# A nanobody against a Sphingomonas aspartate carbamoyltransferase

Let's begin with the surface our nanobody covers: a largely helical patch, flanked by loops and a little strand, on aspartate carbamoyltransferase from Sphingomonas sp. 28-62-11. The structures are computed, and every effect we discuss comes from a model's assessment of the interface, with nothing measured.

Here is the target: MGFDLDRTLHTFAPKRDGGVLTVTSRDGDARQVESVRGHLEYQAKAFSGGDWANPVQIHGADMPGLAELMAARGKLTVTYRPIARGGKITFVTANTKINAALHQWFEAQNSDHGKHAGH

And here is the starting nanobody: QVQLQESGGGLVQAGGSLRLSCAGSGRTSSIRSMAWFRQAPGKEREFVSSIFLRTGIAVYRDSVKGRFTIARDNAANAVYLQMNSLKPEDTAVYYCAAPERGSFSVYWGQGTQVTVSS

In silico complex, binder last:
Amino acid sequence: MGFDLDRTLHTFAPKRDGGVLTVTSRDGDARQVESVRGHLEYQAKAFSGGDWANPVQIHGADMPGLAELMAARGKLTVTYRPIARGGKITFVTANTKINAALHQWFEAQNSDHGKHAGH
Amino acid sequence: QVQLQESGGGLVQAGGSLRLSCAGSGRTSSIRSMAWFRQAPGKEREFVSSIFLRTGIAVYRDSVKGRFTIARDNAANAVYLQMNSLKPEDTAVYYCAAPERGSFSVYWGQGTQVTVSS
Repeated sequence: MGFDLDRTLHTFAPKRDGGVLTVTSRDGDARQVESVRGHLEYQAKAFSGGDWANPVQIHGADMPGLAELMAARGKLTVTYRPIARGGKITFVTANTKINAALHQWFEAQNSDHGKHAGH
Repeated sequence: QVQLQESGGGLVQAGGSLRLSCAGSGRTSSIRSMAWFRQAPGKEREFVSSIFLRTGIAVYRDSVKGRFTIARDNAANAVYLQMNSLKPEDTAVYYCAAPERGSFSVYWGQGTQVTVSS
């Protein structure tokens, strides 16, 4: 999954009412940090609009929870914020089915990004 | 590298139509979806529509659903946004975007102005 994945740390942390995705640069390179932030801001706005295409490109269209997430328009709040050396996306939902789908998606991401990497 | 070029913007009266085009060139093999975003003065850039290039599956923000249609032409490495029933609220610079598979790069066009007069 590309050169950029080797240079960054990804965490997918489920929460009771949503979850948090963080991406940070391992070496703090300013250009990489800027790229990470631009991508996460793009991705948060795309998720908010119902577009989960970039995750599909990584895992394929049959990833667990994807159909529910694409249908979650208006029931899932997705926000981006910068953090040290990168950025984060916070997902918030009161809908139990959407939350379960998000957690399934997070579990698939954690498995693919390094097999039992945790976060 | 991938280059994106938008065209088709302009001035149109409310209720009118415009068709935007986004042509991609360069190393497009890593591009699996393309999207339209827009930005009105003083507002953040917002998602409008996207399309999965392999399947043709399209996504729309709620406020444009039923009025806008995104379509692909994979042979031409292009996508189109047919905008019908335009409203003054649709006035913005429209940007084509393509996230690169396997990296954090997102390619953006330079934007095309759409102005809808009342």

Numbering runs sequentially along each chain, without an antibody scheme. At the outset, the binder's CDR3 reaches the target's Asp4 and His39, CDR2 lies around target Asp51, and the framework meets target Tyr42, Lys45 and Arg73. Mutations are always in the binder, and each variant is built from and compared with the best design so far, the incumbent.

## Variant 1

For Arg32→Tyr + Ser33→Leu + Ser103→Thr, the predicted outcome is a large loss in engagement of the target. In CDR1, Arg32 rests against target Gln57 and Ser33 grazes target Ala53, while CDR3's Ser103 brushes target Asp4 and His39. The model cannot place the variant reliably. Enlarging both serines could crowd the interface, but we cannot single out a mutation.

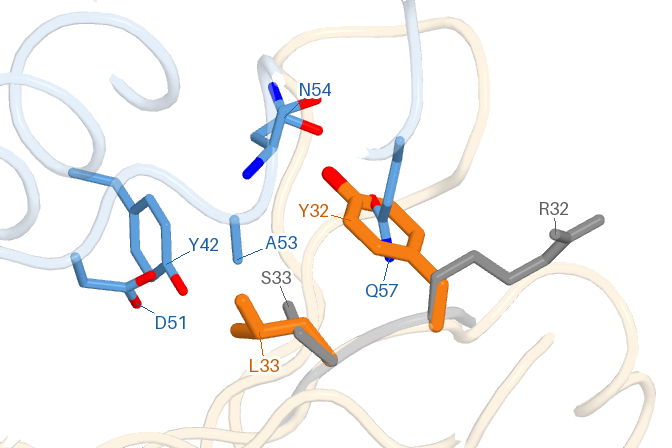
Arg32→Tyr + Ser33→Leu overlaid on the incumbent's pose near target Ala53, Asn54 and Gln57, with old side chains gray, new ones orange and target residues blue. Throughout, dashed lines are the polar contacts of just the one model drawn; the discussion ignores those that don't recur across predictions.

## Variant 2

Predicted binding with Val59→Asp + Ala97→Tyr worsens sharply. CDR2's Val59 sits against target Gly50 and Asp51, and CDR3's Ala97 just reaches target Tyr42. No dependable complex emerges. An acid beside an acid may be at fault, or a large ring where only a methyl group stood.

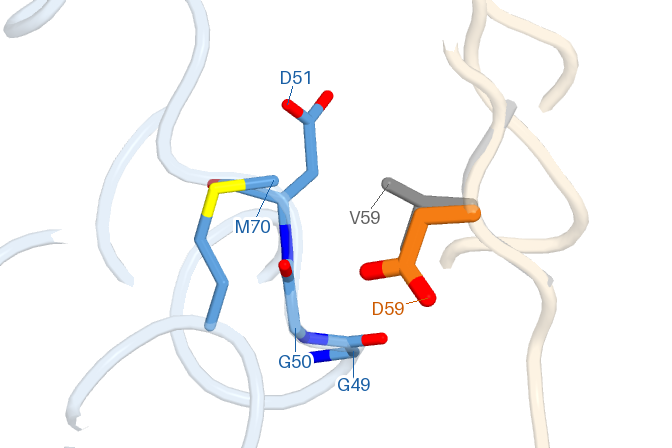
Val59→Asp overlaid on the incumbent's pose, beside target Gly50 and Asp51.

## Variant 3

By the model's reckoning, Ile31→Asp + Pro99→Tyr + Phe104→Val gives a far weaker binder than the incumbent. CDR1's Ile31 has no lasting contact, and CDR3's Pro99 leans on target Tyr42. Phe104, also in CDR3, nestles among the target's Asp4, Thr8, His10, Val23, Ser35, Val36 and His39. Valine could hardly fill that pocket, which is one possible reason the variant's placement becomes uncertain.

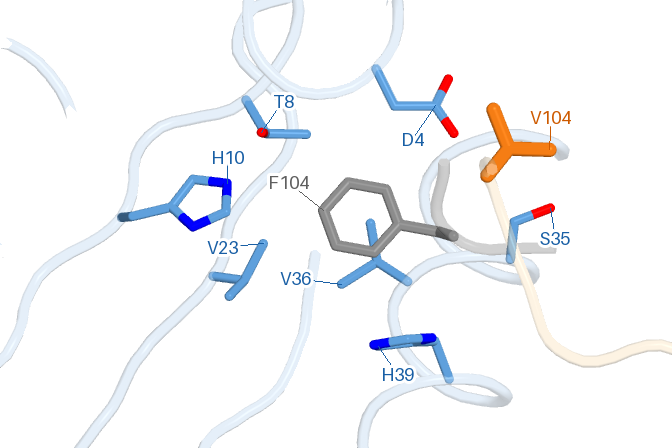
Phe104→Val overlaid on the incumbent's pose, among target His10, Val23, Val36 and His39.

## Variant 4

Phe52→Trp appears beneficial to predicted binding, and this variant becomes the incumbent. Curiously, the CDR2 phenylalanine lies against target Ala53, Val56 and Met70, whereas the tryptophan only skims target Gln57. The new contacts are elsewhere: binder Phe37 meets target Lys45, and binder Ala97 settles against target Tyr42. Perhaps the larger ring helps by adjusting how the nanobody sits.

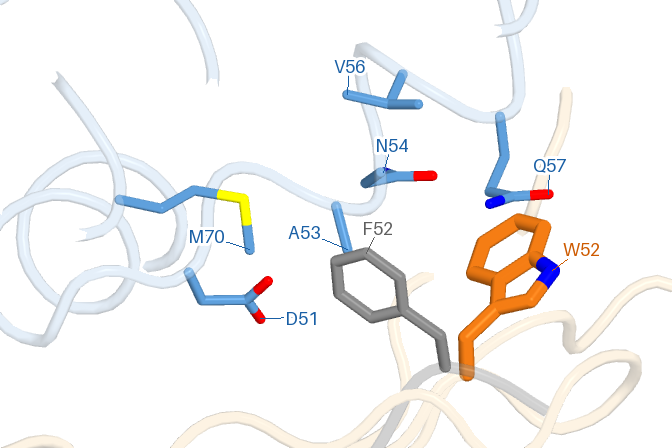
Phe52→Trp with target Ala53, Val56, Gln57 and Met70.

## Variant 5

The computed outcome of Trp52→His + Phe104→Lys is a steep loss in engagement, with no credible binding arrangement. Histidine shrinks the CDR2 ring, which only lightly contacts the target. Lysine brings a charge to Phe104's pocket, which now includes target Leu5. Burying a charge is usually costly, so I suspect the lysine, though it is not tested alone.

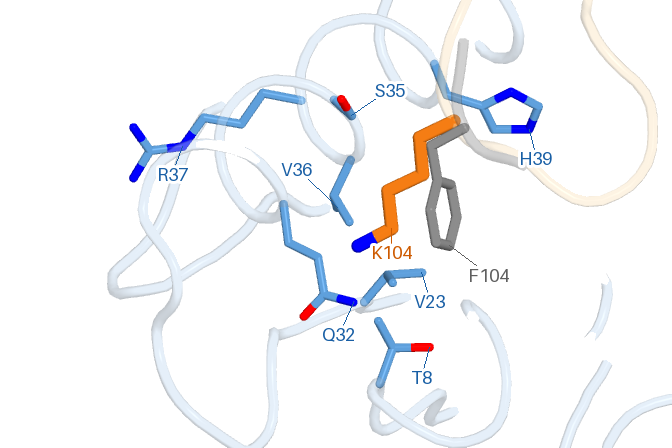
Phe104→Lys overlaid on the incumbent's pose, near target Val23, Val36 and His39.

## Variant 6

Modelled binding with Ala35→Tyr + Ser50→Asp + Arg54→Tyr worsens greatly. CDR1's Ala35 grazes target Tyr42. In CDR2, Ser50 hydrogen-bonds to target Asp51, and Arg54 has no regular partner. The new position of the nanobody is doubtful. Aspartate would replace a hydrogen-bond donor with a repelling charge, and a tyrosine at 35 may lack room.

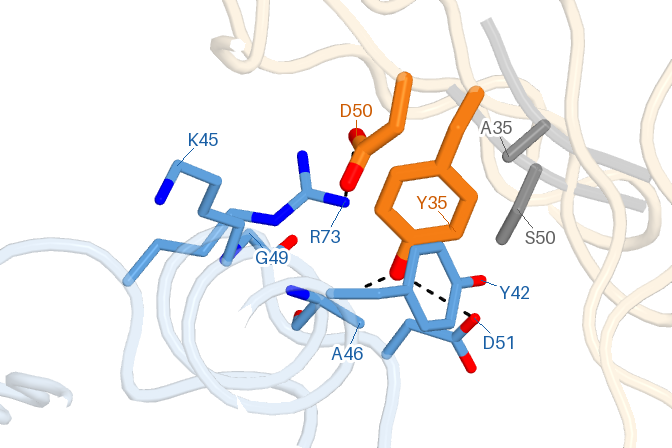
Ala35→Tyr + Ser50→Asp with target Tyr42, Lys45 and Asp51.

## Variant 7

The model reckons the Glu100→Asp variant a much weaker binder than the incumbent and cannot settle on a complex. Yet we have removed only a methylene, from a CDR3 residue with no persistent target contact. The contacts don't explain this; an effect on loop shape is a guess.

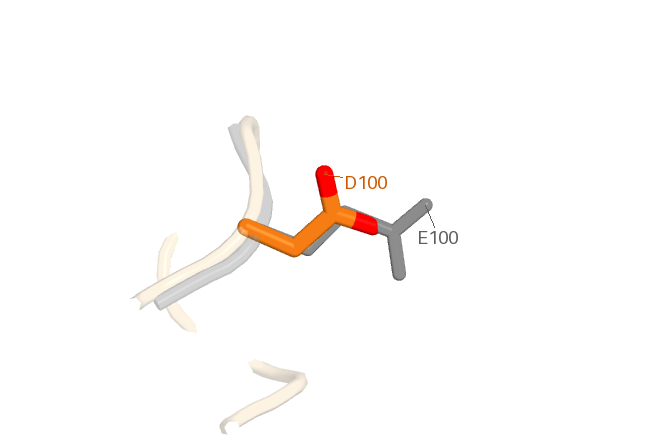
Glu100→Asp overlaid on the incumbent's pose, with no target residue close enough to draw.

## Variant 8

Trp52→Ile + Pro99→Gly appears highly detrimental to predicted binding, leaving no trustworthy pose. The first mutation removes the ring that skims target Gln57. The second removes the side chain against target Tyr42 and swaps the most constrained backbone for the most flexible, which might loosen CDR3.

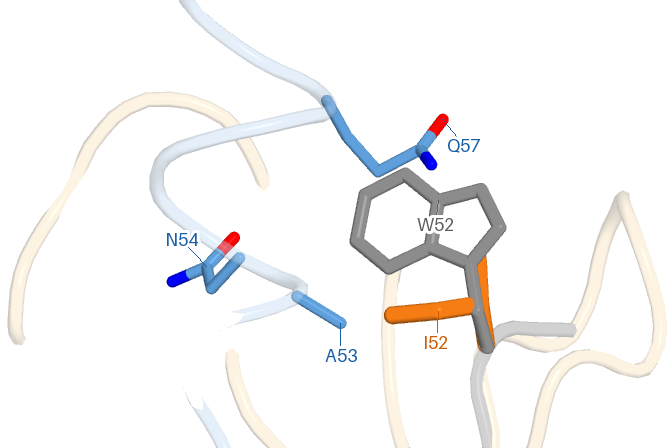
Trp52→Ile overlaid on the incumbent's pose, near target Ala53, Asn54 and Gln57.

## Variant 9

With Ser50→Glu + Phe104→Asn, the predicted outcome for engagement is a heavy loss. The model is unsure where the nanobody belongs, and either mutation could be why. Glutamate puts an acid where serine bonds to target Asp51, while asparagine offers a small polar amide to the pocket around target Val23 and Val36.

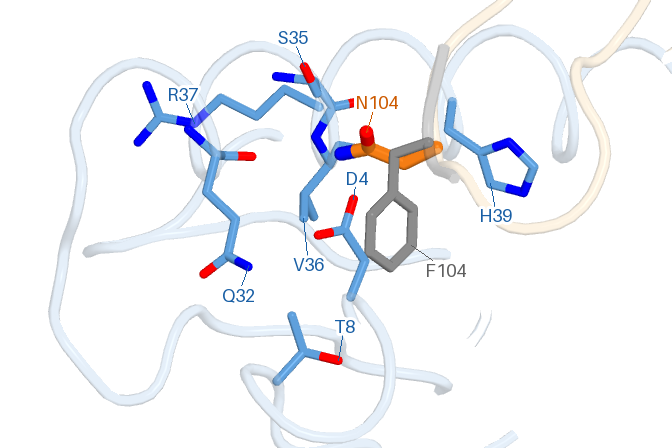
Phe104→Asn overlaid on the incumbent's pose, near target Thr8, Val36 and His39.

## Variant 10

Expected binding with Ile57→Leu + Phe104→Ala + Val106→His falls a long way, and no convincing complex forms. CDR2's Ile57 makes no steady contact. Alanine would leave the Phe104 pocket mostly empty, and histidine would put a larger, polar ring where CDR3's Val106 fits against target His39 and Tyr42.

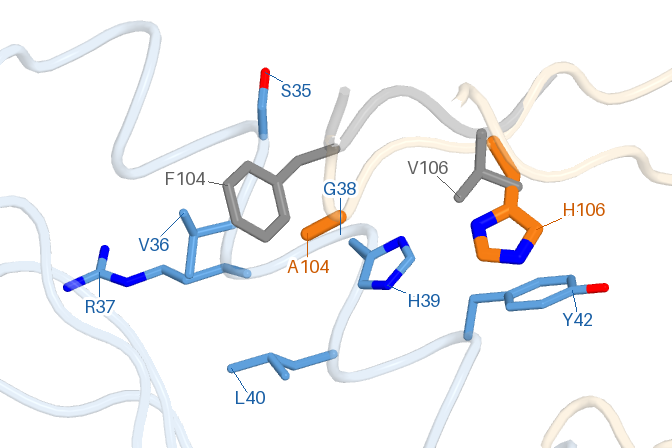
Phe104→Ala + Val106→His overlaid on the incumbent's pose, by target Val36, His39 and Tyr42.

## Variant 11

By the model's reckoning, Gly102→Asn + Phe104→Ala makes a weaker binder than the incumbent. This time we have a pose to inspect. Ala104 keeps target Ser35 and Val36 but loses the rest of the pocket. CDR3's Asn102, like the glycine, only brushes the target's N-terminal stretch, and binder Arg32 regains contact with target Gln57. The vacated pocket is the likeliest cause, although the nanobody can still dock without the ring.

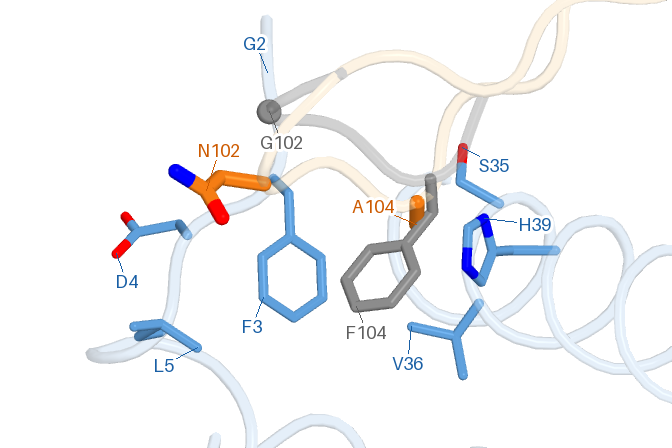
Gly102→Asn + Phe104→Ala with target Gly2, Asp4, Ser35 and Val36.

## Variant 12

Phe104→Gln + Val106→Ile appears very damaging to modelled binding, and the docking becomes unreliable. Glutamine has some reach but lacks phenylalanine's flat, nonpolar face. Isoleucine adds a carbon against target His39 and Tyr42, where space may be tight. We cannot separate the two effects.

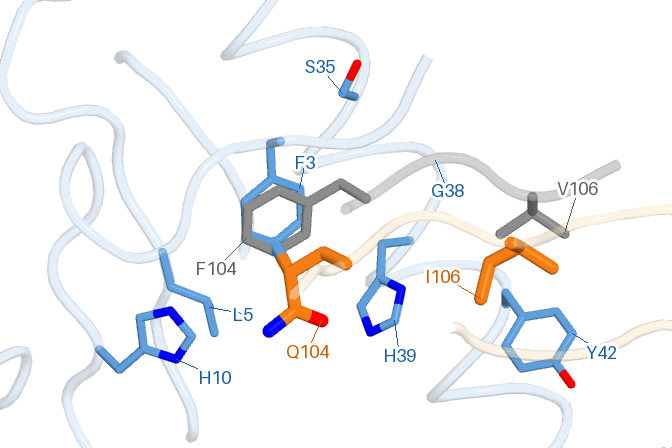
Phe104→Gln + Val106→Ile with target His10, Ser35, His39 and Tyr42.

## Variant 13

The predicted outcome of Trp52→Ile + Arg54→Ser + Gly102→Lys is essentially no change in engagement, so the incumbent stays. Ile52 exchanges a glancing contact with target Gln57 for a firmer one with target Ala53. Position 54 remains unengaged, and Lys102 merely skims the target from Met1 to Asp4. Isoleucine is tolerable in this company, which turns suspicion in variant 8 toward Pro99→Gly.

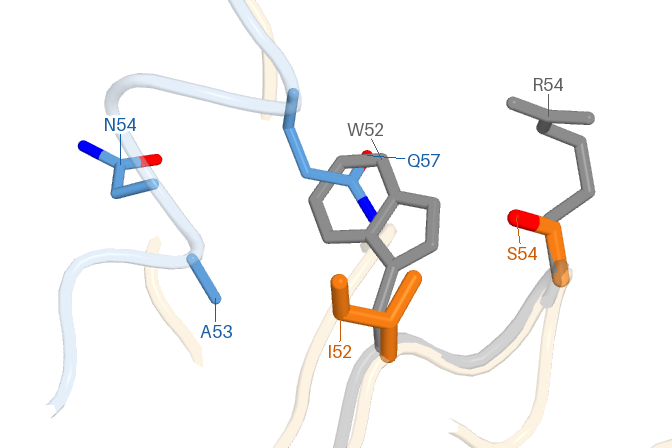
Trp52→Ile + Arg54→Ser near target Ala53, Asn54 and Gln57.

## Variant 14

Predicted binding with Ser50→Lys + Gly102→Val + Val106→Thr worsens drastically, with no secure placement. Lysine might complement target Asp51, but it is far longer than the serine bonded there. Valine restricts the backbone near target Gly2 and Asp4, and threonine adds polarity against target His39 and Tyr42. Any of these could contribute.

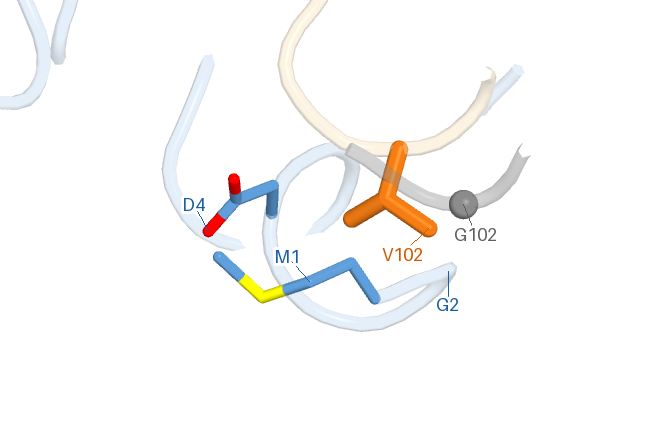
Gly102→Val overlaid on the incumbent's pose, near target Met1, Gly2 and Asp4.

## Variant 15

In the model's estimate, the Pro99→Ala variant binds far more weakly than the incumbent, and its pose is unresolved. Here the mutation stands alone. In this setting proline matters, perhaps for its contact with target Tyr42, perhaps for the shape it gives CDR3.

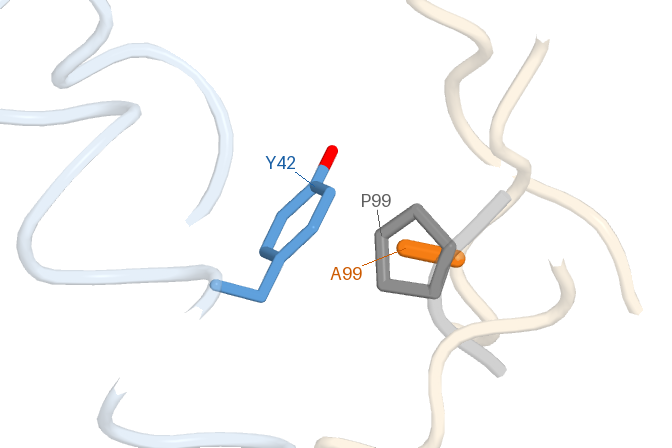
Pro99→Ala overlaid on the incumbent's pose, beside target Tyr42.

## Variant 16

Ser50→Asp + Arg101→Lys + Val106→Gln appears strongly detrimental to computed binding. CDR3's Arg101 has no stable contact in the incumbent, and lysine keeps its charge. The other mutations bring an acid to target Asp51 and an amide to target His39 and Tyr42. They are plausible culprits, but without a believable complex we cannot tell.

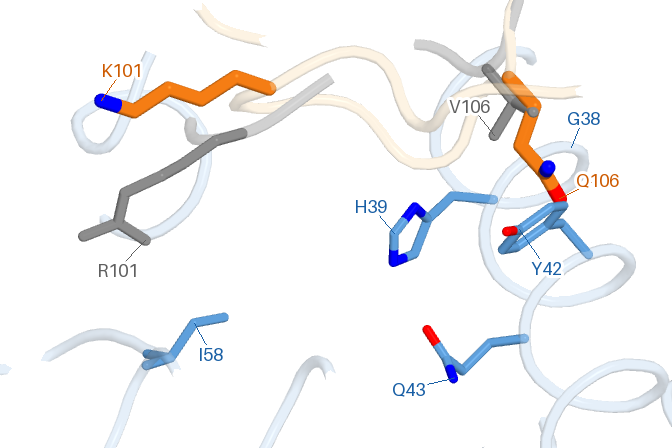
Arg101→Lys + Val106→Gln overlaid on the incumbent's pose, near target His39, Tyr42 and Gln43.

## Variant 17

For Val59→Leu, the modelled outcome is a major loss in engagement, and confidence in the pose goes too. Both side chains are hydrophobic, so the issue is presumably shape. Compact valine may fit against target Gly50 and Asp51 in a way that longer leucine cannot.

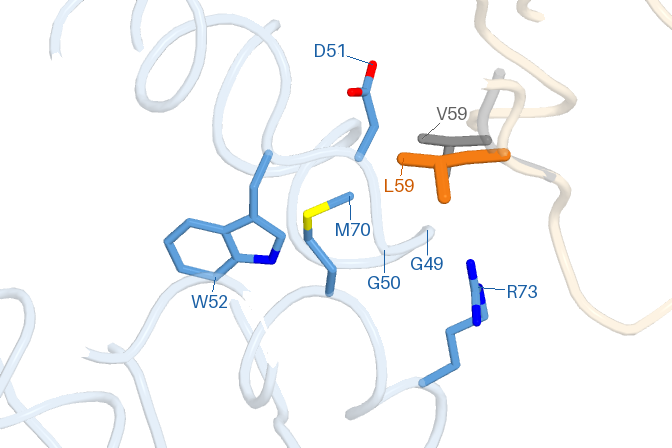
Val59→Leu with target Gly50, Asp51, Met70 and Arg73.

## Variant 18

Predicted binding with Arg32→Tyr + Pro99→Ala + Gly102→Lys improves, and we have a new incumbent. The pose shifts. Where Arg32 had no lasting contact, Tyr32 lies along target Ala53, Asn54 and Gln57 and hydrogen-bonds to Asn54. Ala99 still meets target Tyr42, and Lys102 has no consistent partner.

Elsewhere, binder Arg101 reaches target Gln57, binder Ser103 forms a backbone hydrogen bond with target Phe3, and binder Phe104 gains Phe3 while losing target Thr8 and Val23. Binder Ala97 leaves target Tyr42.

Tyrosine's ring and hydroxyl offer an attractive explanation, but nothing isolates them. Notice that Arg32→Tyr was part of variant 1, and that Pro99→Ala alone was very costly. Context evidently matters.

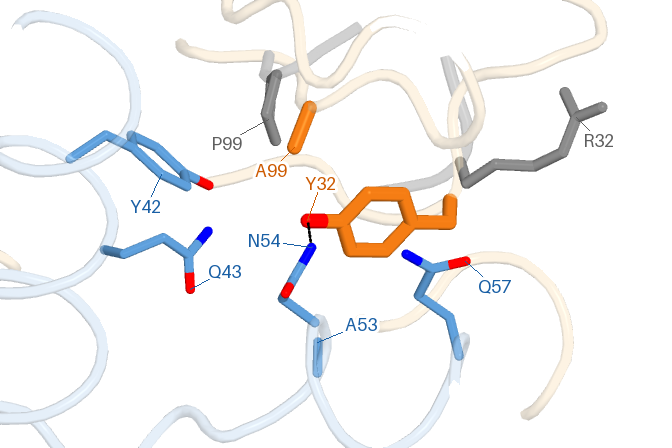
Arg32→Tyr + Pro99→Ala with target Tyr42, Ala53, Asn54 and Gln57.

## Variant 19

By the model's reckoning, Ser33→Asp + Ser105→Glu gives a far stronger binder than the incumbent, and it takes over. CDR1's Ser33 only grazed the target; Asp33 presses against target Ala53, despite lying near the like charge of target Asp51. In CDR3, Ser105 hydrogen-bonded to the backbone of target Met1 and Gly2, whereas Glu105 bonds to target Ser35.

Binder Phe104 recovers target Thr8, Val23 and Ser35, though it loses a backbone hydrogen bond to target His39. The binder's Arg101 contact and Ser103 backbone bond also go. Glutamate may help reseat the ring in its pocket, but the credit belongs to the pair of mutations.

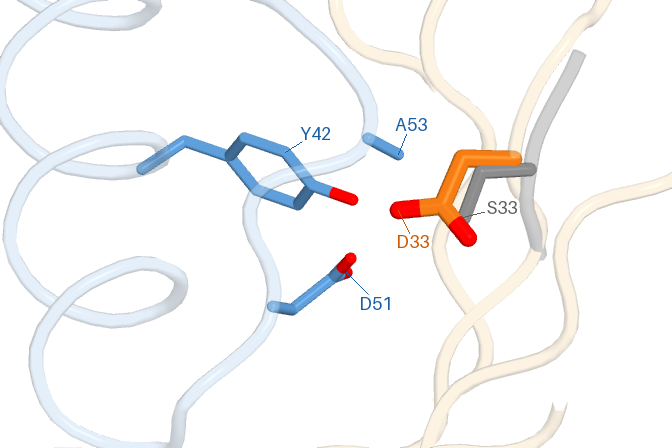
Ser33→Asp with target Tyr42, Asp51 and Ala53.

## The best design

Variant 19 is the best overall, with a confidently modelled interface and far better predicted binding than the start. It carries Arg32→Tyr + Ser33→Asp + Phe52→Trp + Pro99→Ala + Gly102→Lys + Ser105→Glu.

Its sequence is: QVQLQESGGGLVQAGGSLRLSCAGSGRTSSIYDMAWFRQAPGKEREFVSSIWLRTGIAVYRDSVKGRFTIARDNAANAVYLQMNSLKPEDTAVYYCAAAERKSFEVYWGQGTQVTVSS

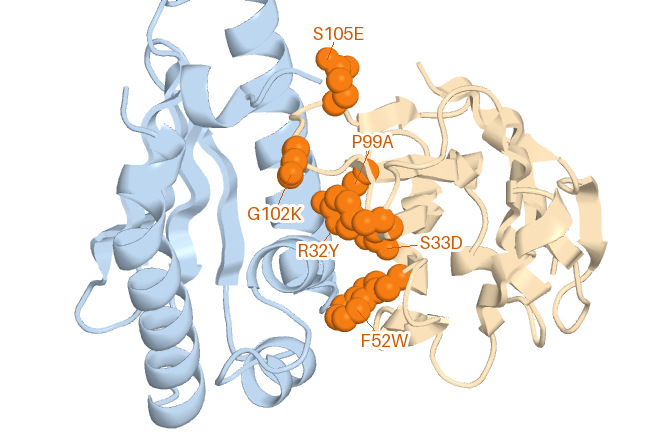
The whole final complex, with the target pale blue, the binder pale orange and side chains that differ from the start as orange spheres.

## What this target wants

In CDR3, the predictions favor phenylalanine at binder 104, filling the pocket around target His10, Val23, Val36 and His39, with Glu105 next door bonding to target Ser35. Target Tyr42 gathers nonpolar side chains: the binder's Phe37, Ala99, Val106 and Trp108.

In CDR2, they favor a small hydrogen-bond donor at 50 for target Asp51, a compact valine at 59, and a large hydrophobic residue at 52. In the final complex, binder Trp52 bonds to target Asp51 and lies against the target's own Trp52, Ala53, Val56 and Met70. In CDR1, the favored combination has Tyr32 bonding to target Gln43 and Asn54, with Asp33 against target Ala53. The framework keeps its salt bridges, from binder Glu44 to target Lys45 and from binder Asp62 to target Arg73.

The predictions discourage smaller or polar residues at binder 104, charges at 50 and replacements for Val106, though all were tried only alongside other mutations. Val59→Leu and Glu100→Asp each fare badly alone, so even conservative swaps deserve caution. Pro99→Ala is favored only in the company it has here, a reminder to judge each side chain together with its neighbors.